Q: The target is extracellular metalloproteinase 3, possibly just one domain of it: MPATDALQPPLTKAERQICKEYGGWTNFMQSMGLKPWDSDDAEEGKAILAAFAMRDKEEEDKAANNKTNSSSGSKSG

The starting binder is an antibody Fv: VH: EVQLVESGGGLVQPGGSLRLSCAASGFFFSNVYIHWVRQAPGKGLEWVASIRPSVGSTSYADSVKGRFTISADTSKNTAYLQMNSLRAEDTAVYYCARRRGFSYKGIQFFMPLRYWGQGTLVTVSS VL: DIQMTQSPSSLSASVGDRVTITCRASQSDGFSFAWYQQKPGKAPKLLIYSASRLRSGVPSRFSGSRSGTDFTLTISSLQPEDFATYYCQQGASPPITFGQGTKVEIK

This is the structural model for those sequences.
Amino acid sequence: MPATDALQPPLTKAERQICKEYGGWTNFMQSMGLKPWDSDDAEEGKAILAAFAMRDKEEEDKAANNKTNSSSGSKSG
Amino acid sequence: EVQLVESGGGLVQPGGSLRLSCAASGFFFSNVYIHWVRQAPGKGLEWVASIRPSVGSTSYADSVKGRFTISADTSKNTAYLQMNSLRAEDTAVYYCARRRGFSYKGIQFFMPLRYWGQGTLVTVSS
Amino acid sequence: DIQMTQSPSSLSASVGDRVTITCRASQSDGFSFAWYQQKPGKAPKLLIYSASRLRSGVPSRFSGSRSGTDFTLTISSLQPEDFATYYCQQGASPPITFGQGTKVEIK
Repeated sequence: MPATDALQPPLTKAERQICKEYGGWTNFMQSMGLKPWDSDDAEEGKAILAAFAMRDKEEEDKAANNKTNSSSGSKSG
Repeated sequence: EVQLVESGGGLVQPGGSLRLSCAASGFFFSNVYIHWVRQAPGKGLEWVASIRPSVGSTSYADSVKGRFTISADTSKNTAYLQMNSLRAEDTAVYYCARRRGFSYKGIQFFMPLRYWGQGTLVTVSS
Repeated sequence: DIQMTQSPSSLSASVGDRVTITCRASQSDGFSFAWYQQKPGKAPKLLIYSASRLRSGVPSRFSGSRSGTDFTLTISSLQPEDFATYYCQQGASPPITFGQGTKVEIK
């Protein structure tokens, strides 16, 4: 594991899961063209993770609505 | 550490040409869009042109289409704005700015214009 | 093309006042919506991204919110350093659209 993985800022649970899917903080940041040790780059990386997490939440909500509509035809939400 | 430095501004007569440069440091051109945004004296911000250097795709505001050309040299980490057939209304401070764009699960995301250069003044006057 | 209407175009306020600036977009998602501050002779600075998230180092008196295509920047208690011009910005892809700007002046 790269030593710069220890520089991961505080992330939400959803953001940590996405970061993990990229192989950790260093790999995520490098994939985004960002320097894991740079504070401005770290803030940008966190903002990107937040955007991805919002996308995942939106897809979860759509899937929950479809499942609810398919199985019971009732509440969404 | 991330820096954008514009250069090439100056005084030019109507009908003349200038080439602006935006030298970038502290990041590579992958996953970025470089934009020129101008501001006439006492006026608001106006988007002028954009380039995605990794693929070379470009776009232009209607007010400059056919007169301005944006380009990038990824080996020099530099974007350019070639301005031809300049008019008095092109007088402005020209800013270079950077945003990142990503695809994630079928959706294209655009982050804000996080980094801006200091600006370079172009004056078009007789 | 996305149409953007920023209001007011200017306002006068005193230190301590609550200030609200509004942008209405003809269409928008919140991810690409941002607010910028610009002081005379300086480049714009990012304040708020994704409609409501503060950039690091921005004081907590700044906040952003979204209701549909209506976006709001609020300064809860105006400070002397907040006298500036504020711009909203929308544009997932070019063309990028800025609001017309709101100049916040000392009363």

Where do they meet?

A: Mainly along a target helical stretch from Glu43 to Asp56, where charged residues flank the nonpolar Ala47, Ile48, Ala51 and Phe52, and around Met32 to Lys35. CDR-H3 supplies most of the contacts, with help from CDR-L1 and CDR-L2. H: and L: mark heavy and light chain residues, numbered sequentially along each chain, and unprefixed residues belong to the target. Every structure and outcome here is computed, with none measured experimentally.

Q: What does L:F31M do in the opening round?

A: The prediction is essentially unchanged. In CDR-L1, L:Phe31 rests against Ala51 and Met54, and methionine covers both while also reaching Arg55. Elsewhere, H:Lys105 loses its backbone hydrogen bond to Arg55. The parent sequence, meaning the best design so far, stays as it is.

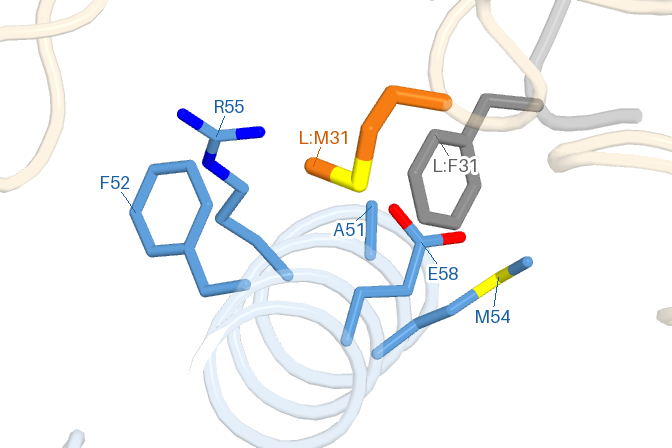
L:F31M near Ala51, Met54 and Arg55, with the old side chain gray, the new one orange and target residues blue. Here and below, any dashes link polar atoms that lie close in one sampled model; the text follows the consensus of the predictions, so the two can differ.

Q: And H:Y104F, in CDR-H3?

A: It comes out behind in the prediction. H:Tyr104 lies against Phe52, Arg55 and Asp56 and hydrogen-bonds to Asp56. Phenylalanine touches Ile18, Phe52 and Asp56 but has no hydroxyl, and the missing bond is a likely cause. L:Phe31 also loses contact with Met54.

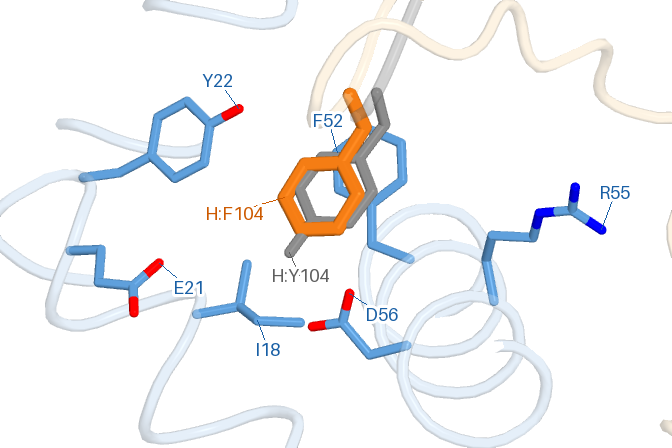
H:Y104F with Ile18, Phe52, Arg55 and Asp56.

Q: How does H:M111L fare?

A: About level in the prediction, so it is not kept. This CDR-H3 methionine covers Ala47 and Ile48, whereas leucine meets Glu44 and Ile48. Either nonpolar side chain seems adequate beside Ile48.

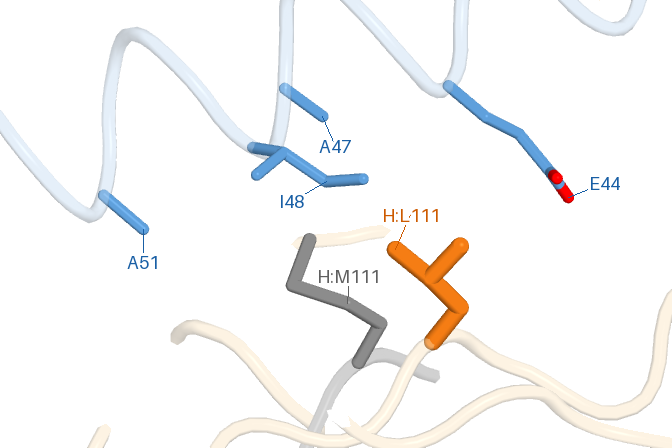
H:M111L beside Glu44, Ala47 and Ile48.

Q: What about H:I107M, in the same loop?

A: There is no clear predicted difference, and isoleucine stays. Both side chains lean on Arg55, whose long stem can offer a surface to nonpolar groups of various shapes.

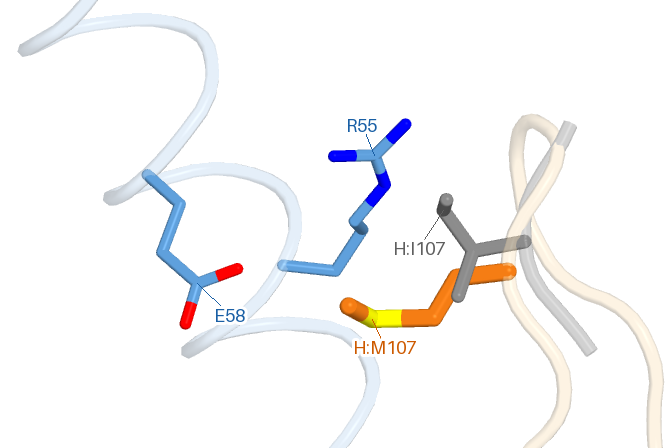
H:I107M with Arg55 and Glu58.

Q: What happens with H:Y104F+L:R55L?

A: The pair is predicted to bind worse. The hydrogen bond to Asp56 disappears again, as does the backbone bond from H:Lys105 to Arg55. In CDR-L2, leucine touches Glu43 as L:Arg55 does. Since H:Y104F falls behind alone, it may well account for the result.

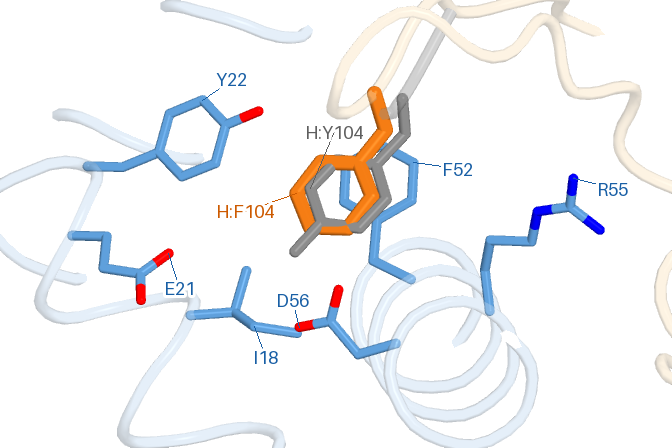
The H:Y104F edit of the pair, among Ile18, Phe52 and Asp56.

Q: And L:R55V on its own?

A: Predicted binding holds steady, and the edit is set aside. Valine only grazes Glu43, while H:Tyr104 picks up Ile18 and H:Lys105 loses its backbone bond. L:Arg55 touches Glu43 without forming a salt bridge, which may explain why its charge is dispensable.

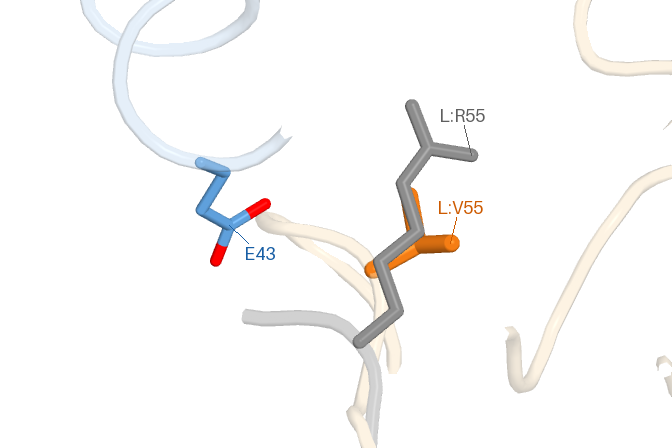
L:R55V next to Glu43.

Q: What does H:R114W do?

A: It brings a predicted gain and joins the parent sequence. In CDR-H3, H:Arg114 contacts Glu43 and Glu44 and forms a salt bridge with Glu43. Tryptophan gives up the bridge but covers both residues and Ala47. Its broad ring plausibly buries enough helix surface to outweigh the ion pair. The gain comes even though H:Lys105 loses its backbone bond and L:Arg53 leaves Ala50.

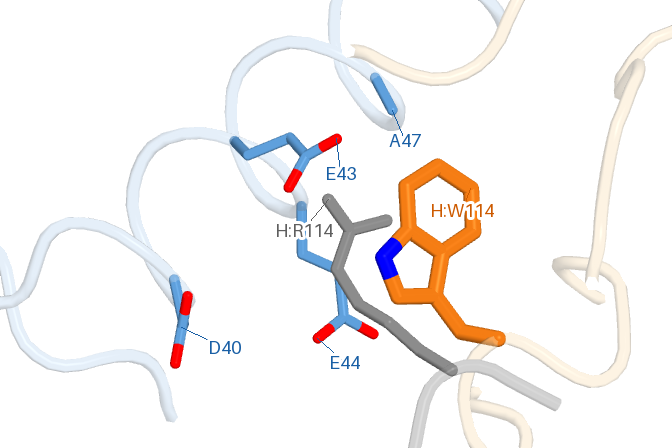
H:R114W with Glu43, Glu44 and Ala47.

Q: How about H:F102Y+L:S50G?

A: The prediction hardly moves, so neither is retained. Tyrosine sits against Met32, Ile48 and Phe52 just as H:Phe102 does in CDR-H3, and neither serine nor glycine at L:50 makes lasting target contact. H:Arg100 loses a hydrogen bond to the Met32 backbone.

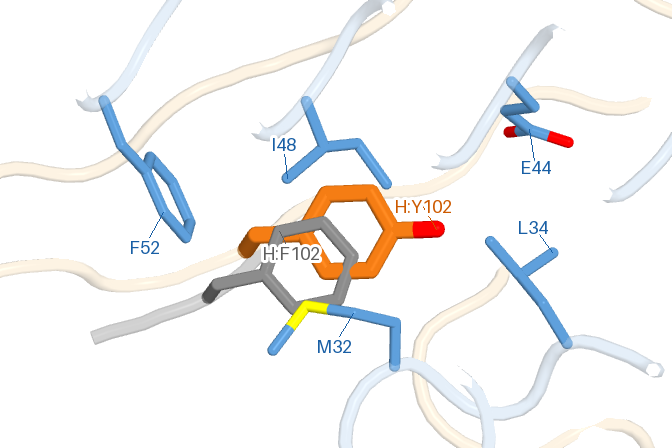
The H:F102Y edit of the pair, against Met32, Ile48 and Phe52.

Q: What comes of H:W114H?

A: A predicted loss, so tryptophan remains. Where H:Trp114 covers Glu43, Glu44 and Ala47, the smaller histidine merely brushes the last two. L:Arg53 regains Ala50, and H:Arg100 drops its bond to Met32. With neither tryptophan's breadth nor arginine's salt bridge, histidine seems to offer little here.

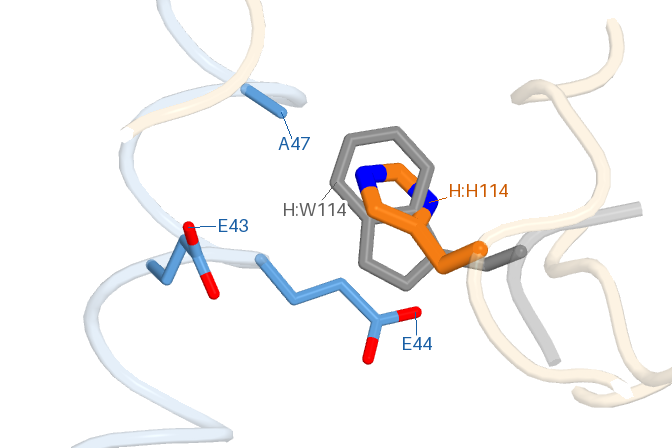
H:W114H near Glu43, Glu44 and Ala47.

Q: And H:S30T, in CDR-H1?

A: It ties with the parent sequence in the prediction and is not adopted. Neither residue has a persistent contact with the target. L:Phe31 gains Arg55 and L:Arg53 gains Ala50, to no evident benefit.

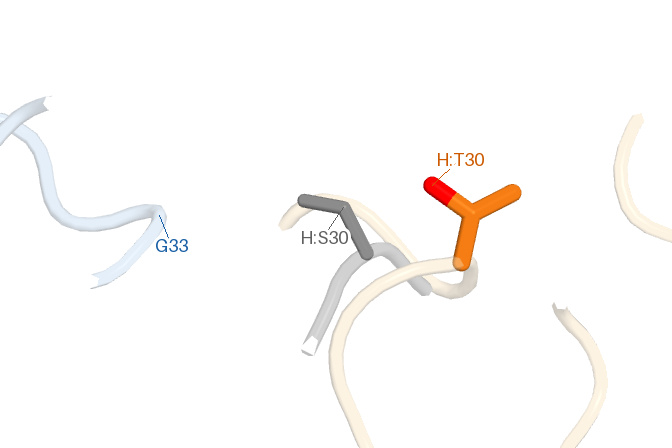
H:S30T near Gly33.

Q: What about H:F102I+H:Y115L?

A: Predicted binding is much the same, and the parent sequence stands. Isoleucine keeps Met32, Ile48 and Phe52, suggesting that this patch needs nonpolar contact more than a ring. H:Tyr115, also in CDR-H3, only skims Asp40 and Glu44, and leucine makes no regular contact. L:Arg53 again reaches Ala50.

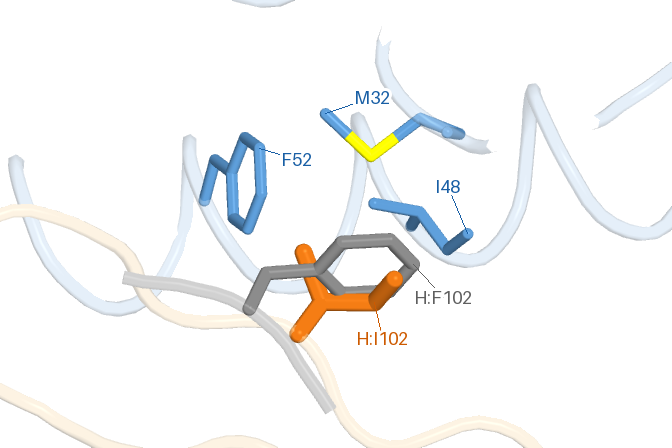
The H:F102I edit of the pair, with Met32, Ile48 and Phe52.

Q: How does H:Y104V fare?

A: It falls far behind in the prediction and is dropped. In the current parent sequence, H:Tyr104 contacts Ile18, Phe52 and Asp56 and hydrogen-bonds to Asp56. The valine design has no reliable modelled placement, so its contacts cannot be read. Removing both ring and hydroxyl probably costs more than removing the hydroxyl alone.

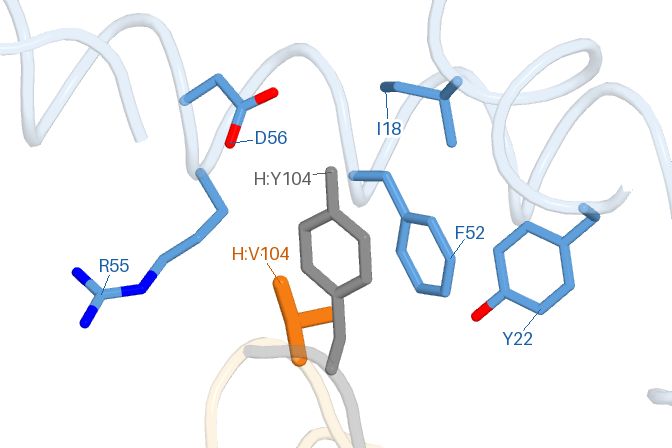
H:Y104V with Ile18, Phe52 and Asp56.

Q: And its neighbour, H:K105R?

A: This is predicted to bind better and is carried forward. H:Lys105 forms a salt bridge with Asp56, while arginine bridges to both Asp56 and Glu21. Its wide guanidinium group probably suits a spot between two acids. L:Phe31 also gains Arg55, and L:Arg53 gains Ala50.

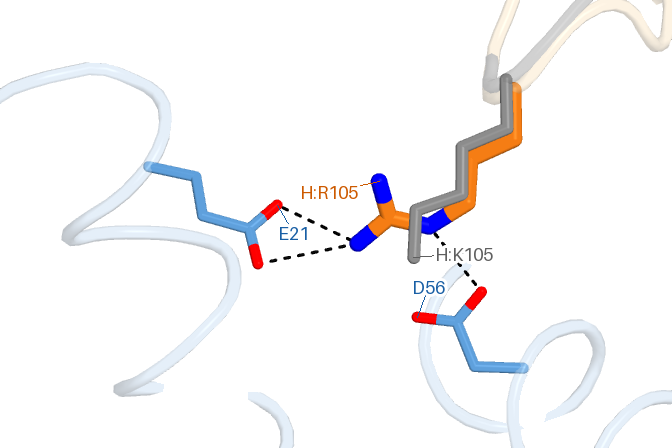
H:K105R with Glu21 and Asp56.

Q: What does H:I107L+H:F109P do?

A: The predicted loss is large, and both edits are discarded. Leucine still meets Arg55, and proline touches Ala51, Phe52 and Arg55 as H:Phe109 does, so the local contacts do not explain it. Farther away, H:Arg100 gains contact with Glu44, but L:Phe31 leaves Arg55 and two hydrogen bonds vanish, H:Gly26 to Lys35 and H:Asn31 to Ser31. Proline may distort CDR-H3 or cover less surface, though neither edit is tested alone.

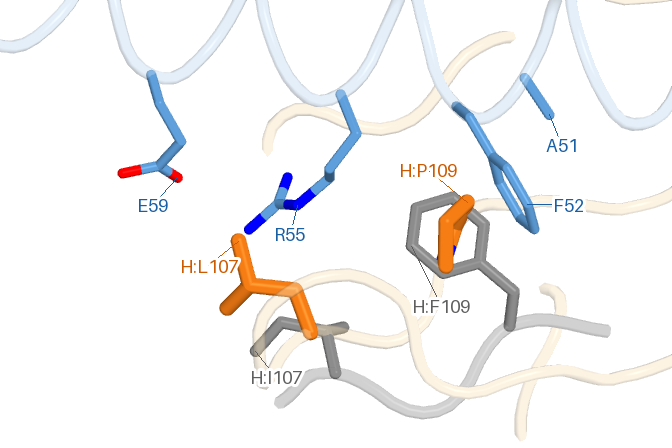
H:I107L+H:F109P beside Ala51, Phe52 and Arg55.

Q: What about L:D29V+L:F31Y?

A: The pair comes out ahead in the prediction and enters the parent sequence. L:29 has no sustained target contact as either aspartate or valine. L:Phe31 touches Met54, Arg55 and Glu58, and tyrosine keeps Met54 and Glu58. H:Tyr104 shifts from Ile18 to Arg55, and H:Arg105 now lies against Arg55 despite their like charges. These contacts give no clear explanation. Removing a negative charge near an acidic target could help, as could the tyrosine, but their effects cannot be separated.

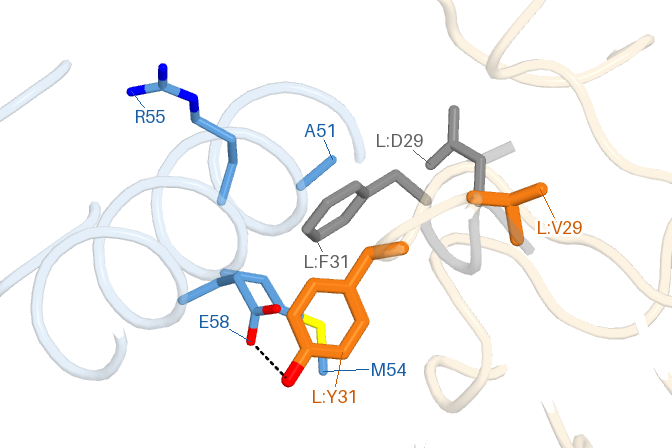
L:D29V+L:F31Y with Met54, Arg55 and Glu58.

Q: Which design is best overall?

A: The one carrying H:K105R+H:R114W+L:D29V+L:F31Y. It is predicted to bind far better than the start, and its interface is modelled with confidence.

Its sequence is: VH: EVQLVESGGGLVQPGGSLRLSCAASGFFFSNVYIHWVRQAPGKGLEWVASIRPSVGSTSYADSVKGRFTISADTSKNTAYLQMNSLRAEDTAVYYCARRRGFSYRGIQFFMPLWYWGQGTLVTVSS VL: DIQMTQSPSSLSASVGDRVTITCRASQSVGYSFAWYQQKPGKAPKLLIYSASRLRSGVPSRFSGSRSGTDFTLTISSLQPEDFATYYCQQGASPPITFGQGTKVEIK

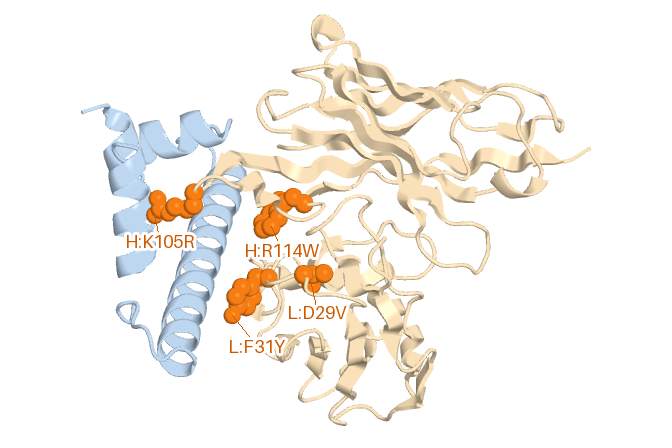
The whole final complex, with the target pale blue, the binder pale orange and side chains that differ from the start as orange spheres.

Q: What does this target want from a binder?

A: The predictions favor a CDR-H3 that covers the nonpolar helix face and pairs with the acids around it. They prefer tyrosine at H:104, with a ring against Phe52 and a hydrogen bond to Asp56, arginine at H:105 to span Glu21 and Asp56, and tryptophan at H:114 over Glu44 and Ala47. H:Arg98 and H:Arg100 form salt bridges with Glu44, and L:Arg66 with Glu58, though these positions go untested.

H:102, H:107 and H:111 accept the other largely nonpolar side chains tried, while H:Phe109 is best left against Ala51, Phe52 and Arg55. In CDR-L1, the favored combination is L:Val29 with L:Tyr31 beside Met54 and Glu58. The predictions argue against stripping the hydroxyl or ring from H:Tyr104, shrinking H:Trp114 to histidine, and combining proline at H:109 with leucine at H:107.